Editing a nanobody against UDP-N-acetylglucosamine kinase

The target was a bacterial UDP-N-acetylglucosamine kinase, or possibly one domain of it: MYVVGGPSGSGKSILFPPDRFGVDFFYVDWRAAELHGSPQGIPPEVRRKAGQECESFIESHILDRKSFATETTLRTKVALSQATRARANGFQTTLIYVSTDDPDVNVSRVTARGLAGGHCAPEPEIRAIYAASLRNLPAAVRVFDRVECFDTTPHGTRPSQVATFAAGELSRVACARPTWINELLRCCDQTTPL

The starting nanobody, numbered sequentially like the target, was: EVQLVESGGGLVQPGGSLRLSCAASGFTISIYFMAWFRQAPGKEREGVSGIIAAFGTTYYADSVKGRFTISSDNAKNTVYLQMNSLRPEDTAVYYCARRYLYGIRLFSTSAPDYWGKGTLVTVSS

In silico complex, binder last:
Amino acid sequence: MYVVGGPSGSGKSILFPPDRFGVDFFYVDWRAAELHGSPQGIPPEVRRKAGQECESFIESHILDRKSFATETTLRTKVALSQATRARANGFQTTLIYVSTDDPDVNVSRVTARGLAGGHCAPEPEIRAIYAASLRNLPAAVRVFDRVECFDTTPHGTRPSQVATFAAGELSRVACARPTWINELLRCCDQTTPL
Amino acid sequence: EVQLVESGGGLVQPGGSLRLSCAASGFTISIYFMAWFRQAPGKEREGVSGIIAAFGTTYYADSVKGRFTISSDNAKNTVYLQMNSLRPEDTAVYYCARRYLYGIRLFSTSAPDYWGKGTLVTVSS
């Protein structure tokens, strides 16, 4: 089980395309756009339908013991529950987490994508997703067998791998690391129940 | 109403180049995985290259990596396949296809919901 996670506008799909892992995949936002016929103006009922299809995809792959990949913002703990279920069925679980060090970067990227006719959201929603995603990341480190953290603060530069966690423990960290990695390390060093 | 029209096939010498075009109508290519498949005589249809036009993200079969380049022009609703350093083994009918971005492997022949009629590429001396 692979999950590509992180706030909207972090560059998840560009840098970690669905075929990178060589497995079956489901990207909810792309499915919602397909159902609607546009990446913009997607009604809530279409988003719910795409989410239901994603849950059926995950359930069938877990039951059939077939490897798969999904994408999440990590604004909720739904991906953590999915990873817990997959682990209970003998899956190895990896989170590829992609973020920026500044939510203004995320707002700029999503807004520019929207002006170019792509998927977009209001600025307050983008900022709320950014905050919620990073708030849920420490719990994801404890749930996933492996978490690989990447920073895309900004420009056309390659993503920088800034940390790796294995079995909830830090196994690698970059010398020059973003603020959100330092906050993650502080949260992971504290004895806080899940 | 959904149509995929391939063009640019023909006869070319080994080491030569061709550019295939897939003009799409009845839908917007940007929200789909747009792909090229090929079928050599007596062989099964196989994936060659694909693009997610909204992001310009590209995929290649190992047999064509470094020789073939996929691109798109969203304003023309058209996908292109630039084929360089052509070999006799590249002789096939080339099909443009559309599929959803979810489910089974990107190049499964059961995944596309629409196919073009194909364009013949012949590579011979």

Nothing was measured at the bench, so every structure and every effect on binding here is a model's prediction.

Round 1 made two edits in the nanobody's CDR1 loop, S30->N and I31->L, and the variant was predicted to lower affinity. One swapped a hydroxyl for an amide, and the other moved the branch point of a hydrophobic side chain. Neither design could be placed reliably on the target, so contacts offered no explanation. The starting design remained the reference, the best so far.

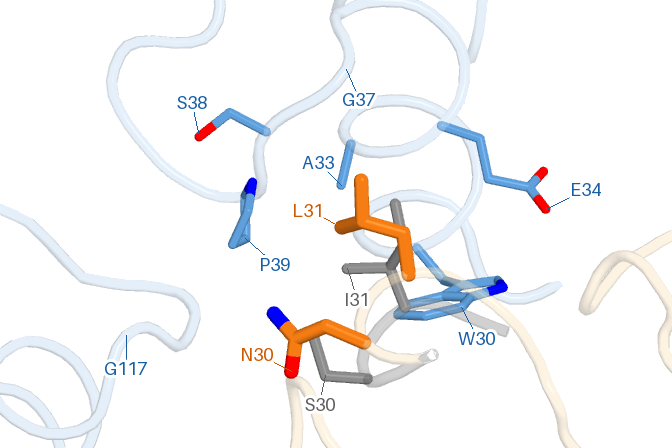
S30->N and I31->L, with old side chains in gray, new ones in orange, and target residues including A33, E34 and P39 in blue. These views use one predicted model apiece and draw its polar contacts as dashes; the description keeps to bonds found in a majority of the models.

Round 2 tried Y102->I in CDR3, and the computed verdict was reduced binding. Isoleucine gave up both the flat ring and the hydroxyl of tyrosine. Either might have mattered, but the binding mode was too uncertain to tell, and the tyrosine stayed.

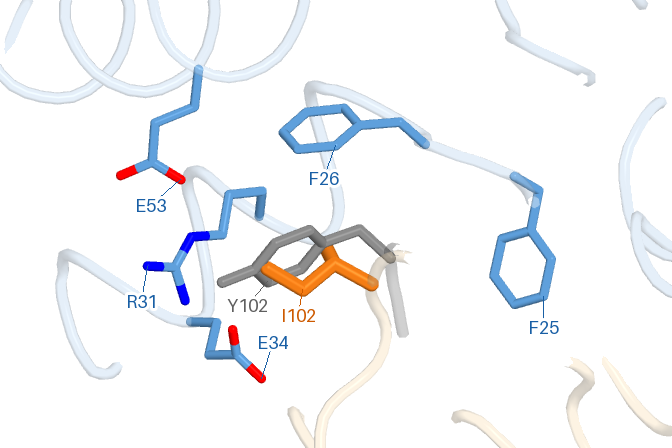
Y102->I, shown with the target's F25, F26 and R31.

Round 3 combined S30->A in CDR1, T57->H in CDR2 and Y100->R in CDR3, and the variant showed essentially unchanged binding in the model. Removing a hydroxyl, adding an imidazole ring and introducing a positive charge still left the nanobody without a convincing position. The edits could have been individually neutral or could have cancelled out, and none was kept.

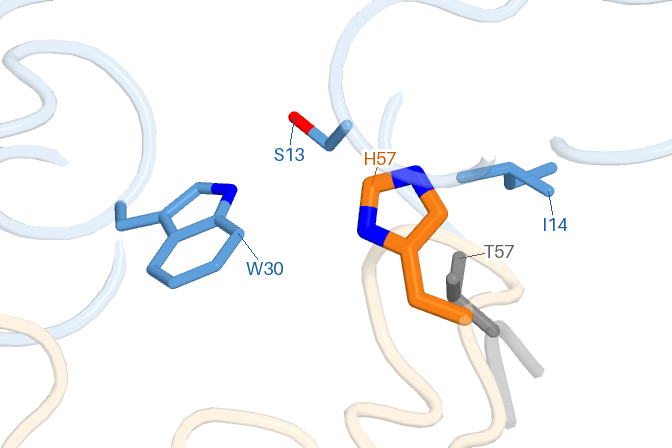
T57->H with the target's S13, I14 and W30, the old binder laid onto the new pose.

Round 4 made the CDR2 edit F55->E, which likely lost to the reference on predicted binding. A hydrophobic ring became a carboxylate, a group that is costly to bury without a partner. That was a plausible cause, though there were no trustworthy contacts to check it against.

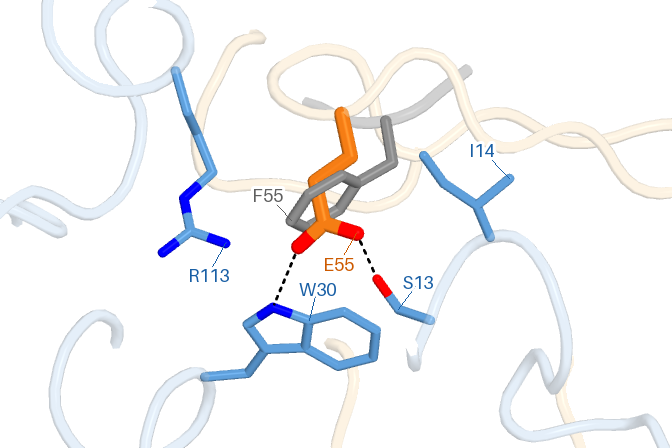
F55->E, shown with the target's I14, W30 and R113.

Round 5 tested L101->I in CDR3, an edit computed to be affinity-lowering. The two side chains are the same size, but isoleucine branches closer to the backbone. With the docking still unresolved, the result could only hint that shape mattered here, and leucine was retained.

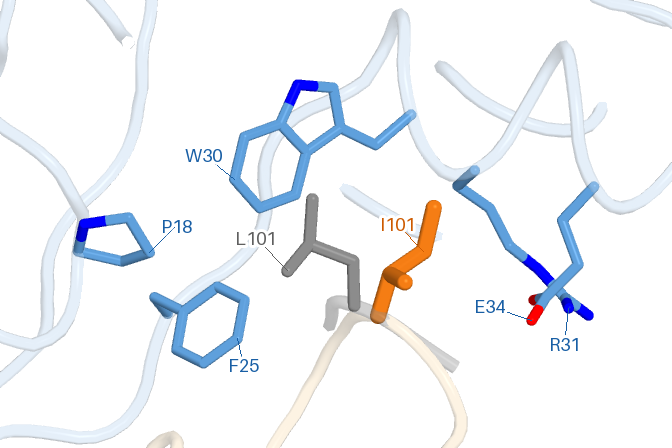
L101->I, shown with the target's W30, R31 and E34.

Round 6 paired A54->P with F55->R in CDR2, and the model's verdict was weaker binding. Proline restricts the backbone and removes its NH, while arginine put a flexible, charged chain where a ring had been. No dependable complex emerged to show which mattered more, and both were dropped.

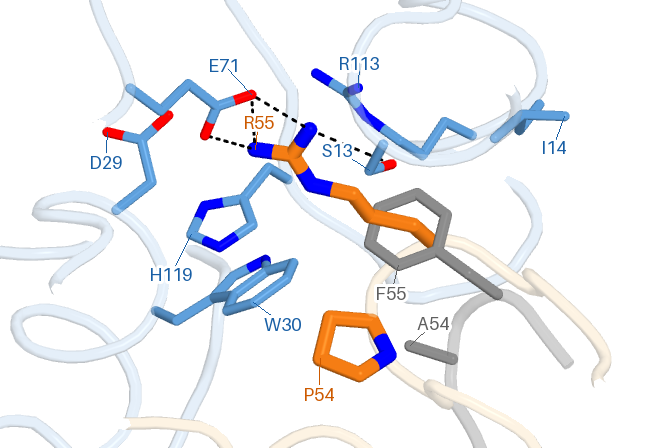
A54->P and F55->R, with target residues including D29, W30 and H119.

Round 7 brought together I52->V in CDR2 and Y100->M in CDR3, and predicted binding was about the same. Both positions stayed largely hydrophobic while losing some bulk. The nanobody's placement remained unclear, and the starting design continued as the reference.

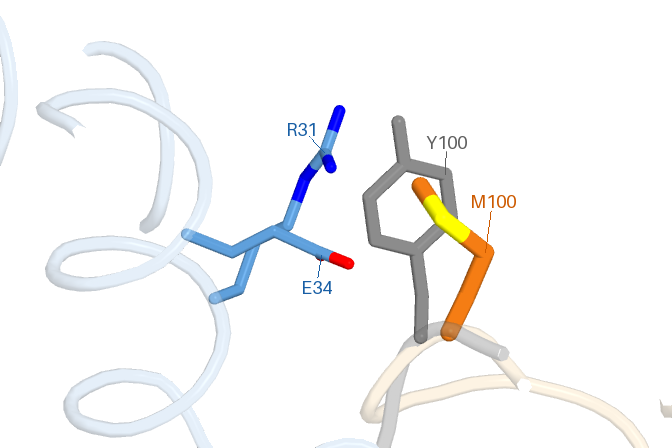
Y100->M, shown with the target's R31 and E34.

Round 8 introduced G103->N in CDR3, and against the reference it was expected to lose on binding. Glycine fits tight spaces and allows backbone angles that most residues resist. Adding a side chain may have compromised either property, although no reliable contacts were available to say so. The glycine stayed.

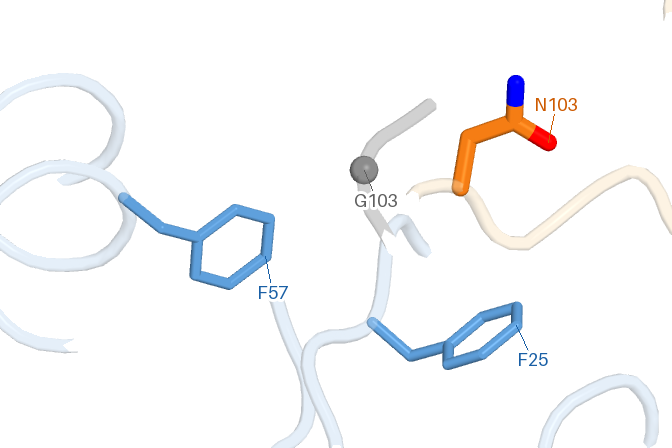
G103->N, shown with the target's F25 and F57.

Round 9 combined I31->V in CDR1 with Y100->R in CDR3, and the pair was predicted to enhance affinity. For the first time the nanobody took up a credible position. Its V31 nestled against the target's A33, E34, G37 and S38, a patch of mostly small residues that plausibly suited a compact side chain. Its R100 only grazed the target's E34, despite their opposite charges.

The valine had the more substantial contacts, and the arginine had already appeared in the round 3 tie, but neither edit was tested alone. Both were carried forward in the new reference.

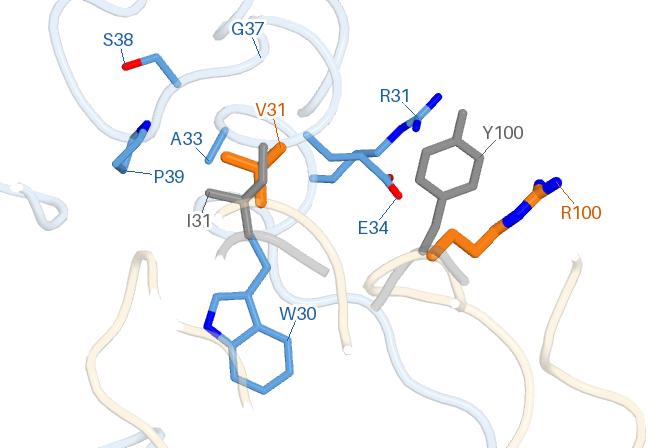
I31->V and Y100->R, with target residues including A33, E34, G37 and S38.

Round 10 tried F55->R in CDR2 with R100->M in CDR3, and the computed verdict was sharply reduced binding. In the reference, the nanobody's F55 lay against the target's D29, W30, A33 and H119, while R100 merely brushed E34. The variant no longer docked convincingly. Losing the ring from that partly aromatic surface seemed the likelier cause, though the pairing left this open, and both edits were rejected.

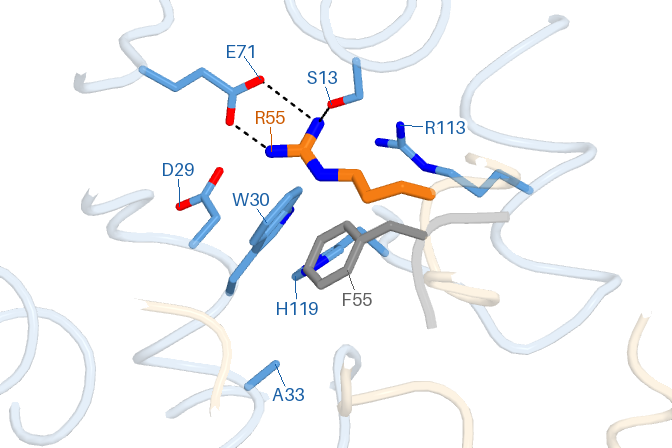
F55->R, shown with the target's D29, W30, A33 and H119.

Round 11 made the single CDR2 edit A54->F, and the variant showed poorer binding in the model. The alanine had rested on the target's P39, with a backbone-to-backbone hydrogen bond to the target's H119. With phenylalanine the placement became uncertain. Main chains that close together may have left too little room for a ring, and alanine was kept.

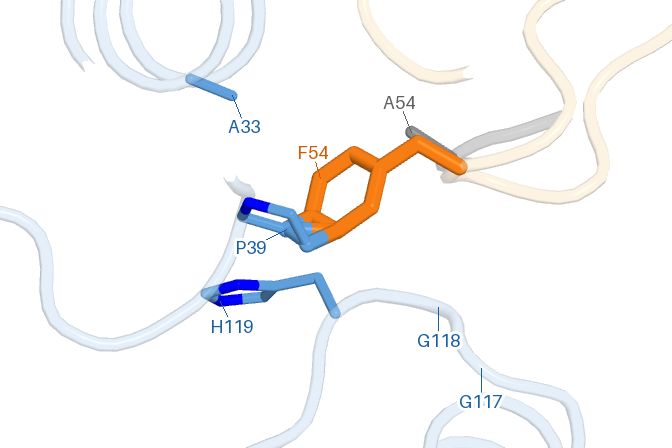
A54->F, shown with the target's P39, G117 and H119.

Round 12 returned to F55->E, now on the round 9 design, and it likely lost by a wide margin on predicted binding. The phenylalanine's contacts with the target's D29, W30, A33 and H119 gave way to an ill-defined complex. This edit stood alone, so the loss could be assigned to position 55. Glutamate would presumably cover the target's tryptophan poorly and bring a negative charge near its D29. The reference did not change.

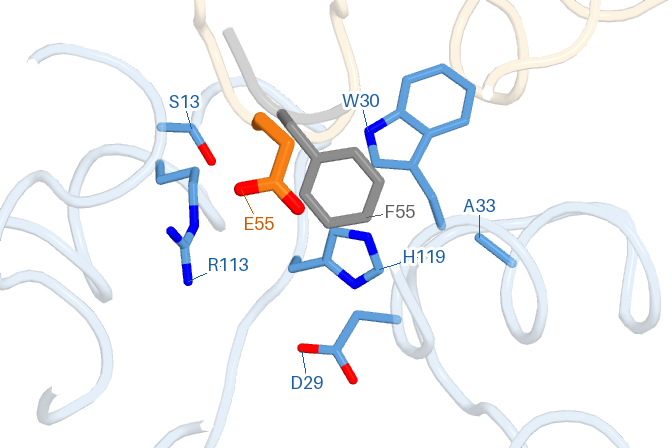
F55->E, with target residues including D29, W30 and A33.

Round 13 combined A54->P and F55->M in CDR2 with R99->H in CDR3, a variant computed to lower affinity greatly. Beforehand, A54 had met the target's P39 and H119, F55 had covered the patch around its W30, and R99 had leaned on its F25. Afterwards there was no clear binding mode. Proline could have distorted the loop, methionine lacked a flat face, and histidine had less reach than arginine. Those possibilities could not be separated, and all three edits were discarded.

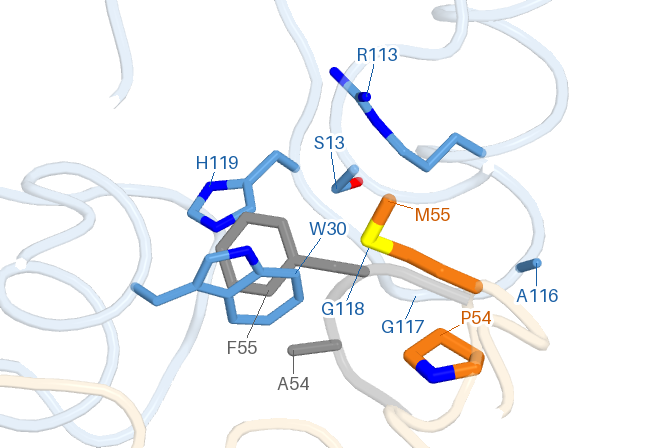
A54->P and F55->M, with target residues including W30, G117 and H119.

Round 14 made one edit in each loop, Y32->S, F55->R and I104->F, and the predicted verdict was much weaker binding. The nanobody's Y32 had only skimmed the target's E34, and I104 had been at the fringe of its D24 and F25. The variant could not be positioned reliably. Since F55 had been the most engaged of the three, its replacement was again the main suspect, without clearing the other two. None was kept.

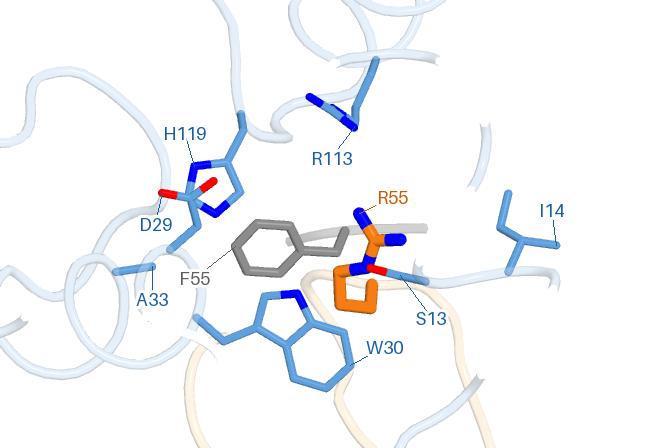
F55->R, shown with target residues including W30, A33 and R113.

Round 15 combined S30->R in CDR1 with S110->E and A111->G in CDR3, and the variant showed better binding in the model. The serine had made no lasting contact, whereas the nanobody's new R30 lay along the target's P39 and G117 and hydrogen-bonded to the G117 backbone. Arginine suits such a job, with a long chain to cover a proline and hydrogen-bond donors at the tip.

Positions 110 and 111 had no consistent contact before or after. That pointed toward the arginine, although an indirect effect on CDR3 could not be excluded. All three edits entered the reference.

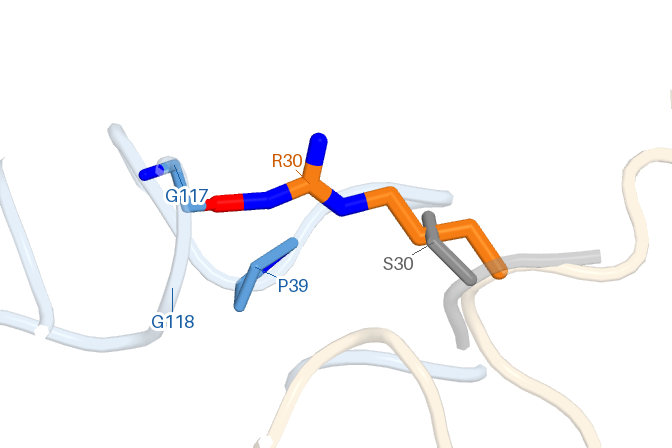
S30->R, shown with the target's P39, G117 and G118.

Round 16 tested Y32->K in CDR1, and against the reference it likely won on predicted binding. Where tyrosine had made only glancing contact with the target's E34, lysine formed a salt bridge with it. Elsewhere, the nanobody's L101 settled against E34 and its R105 gained a backbone hydrogen bond to the target's D24, while A54 and F55 lost their contacts with the target's H119.

The gain belonged to this single edit, and probably came from the charge pairing together with the accompanying adjustment of the interface. The variant became the reference.

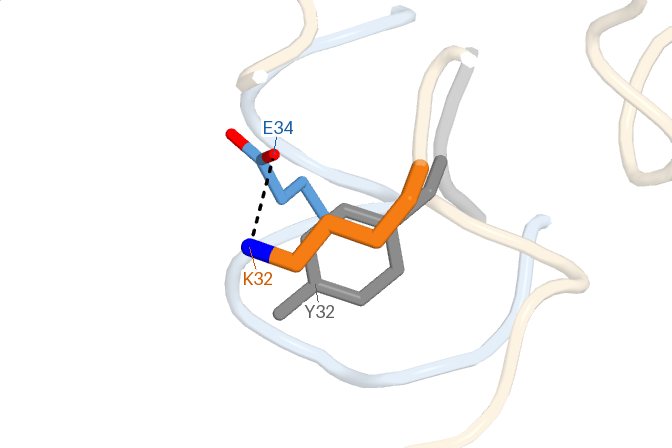
Y32->K, shown with the target's E34.

Round 17 combined F55->L in CDR2 with R105->K and L106->H in CDR3, and the variant was predicted to be strongly affinity-lowering. F55 had been sitting on the target's W30, A33 and P39. R105 had run along the target's G22 and V23 while bonding to D24, and L106 had touched its D19 and F25.

The edited nanobody had no well-defined position. Leucine kept the hydrophobicity of position 55 and lysine kept the charge of position 105, but both changed shape, and histidine made position 106 more polar. Any of these could have spoiled the fit, and none was retained.

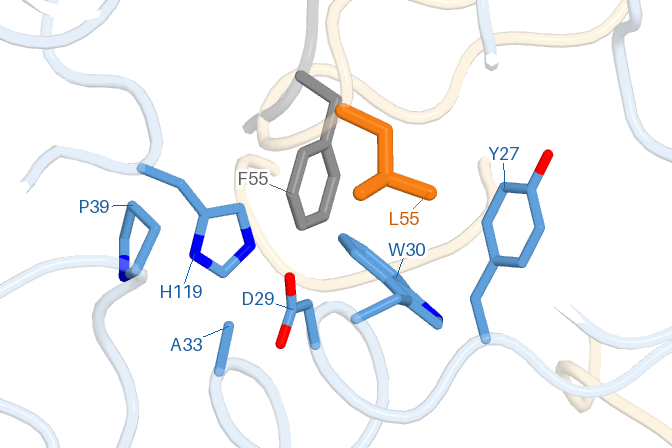
F55->L, with target residues including W30, A33 and P39.

Round 18 tried G103->K in CDR3, and the computed verdict was greatly reduced binding. The lysine kept glycine's backbone-to-backbone hydrogen bond with the target's F25 and added contact with the target's F57, and the nanobody's F55 regained H119. However, Y59 came away from the target's D19, and L101 and R105 lost their backbone hydrogen bonds to the target's E34 and D24. Making room for a side chain seemed to have disturbed the surrounding loop, which would also fit the loss with asparagine in round 8. The edit was dropped.

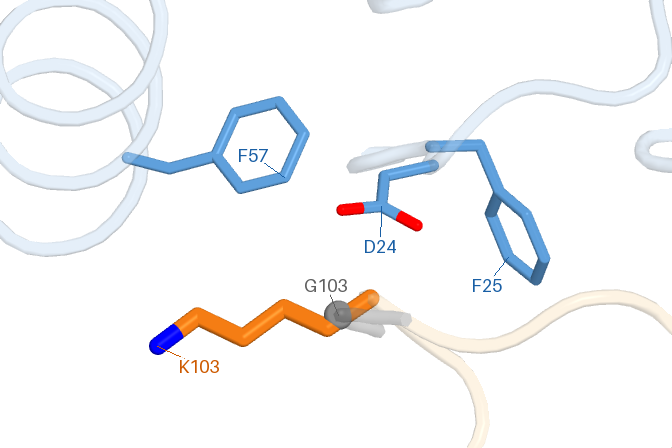
G103->K, shown with the target's D24, F25 and F57.

The best design overall was the one from round 16, carrying S30->R, I31->V, Y32->K, Y100->R, S110->E and A111->G. Its predicted binding was far better than that of the starting design, though its modelled interface was only moderately certain.

Its sequence was: EVQLVESGGGLVQPGGSLRLSCAASGFTIRVKFMAWFRQAPGKEREGVSGIIAAFGTTYYADSVKGRFTISSDNAKNTVYLQMNSLRPEDTAVYYCARRRLYGIRLFSTEGPDYWGKGTLVTVSS

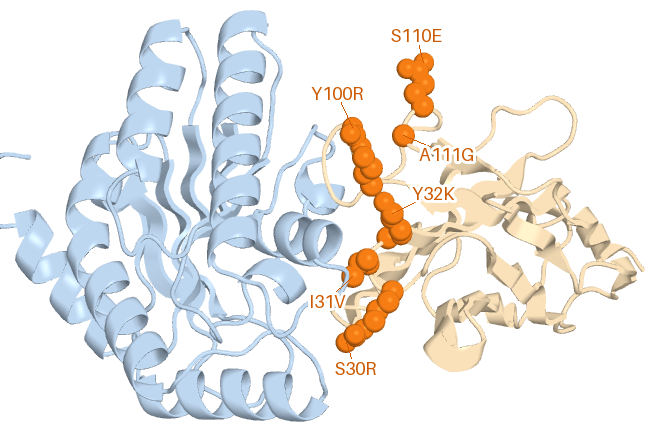
The whole final complex, with the target in pale blue, the nanobody in pale orange and side chains that differ from the start as orange spheres.

For this target, the predictions favored a CDR1 with a long hydrogen-bond donor at position 30 to reach the target's G117 backbone, a compact hydrophobic residue at 31 against its A33 to S38 stretch, and a positive charge at 32 to pair with its E34. Of these, only K32 was supported by an edit made alone. In CDR2 they favored a small residue at 54 beside the target's P39 and phenylalanine at 55 over its W30 and A33. The nanobody's I52 also met W30, and its Y59 covered the target's P17 and D19.

In CDR3, the predictions favored leucine at 101 against the target's W30 and E34, tyrosine at 102 against its F26 and R31, and glycine at 103, bonded through the backbone to its F25. R99, R105 and L106 completed the contact along the target's D19 to F25 stretch, though they were only ever changed alongside other residues. The things to avoid were bulk at 54, a side chain at 103, and giving up the ring at 55 or 102. Every variant that replaced F55 was predicted to bind less well, although only glutamate was tried there on its own.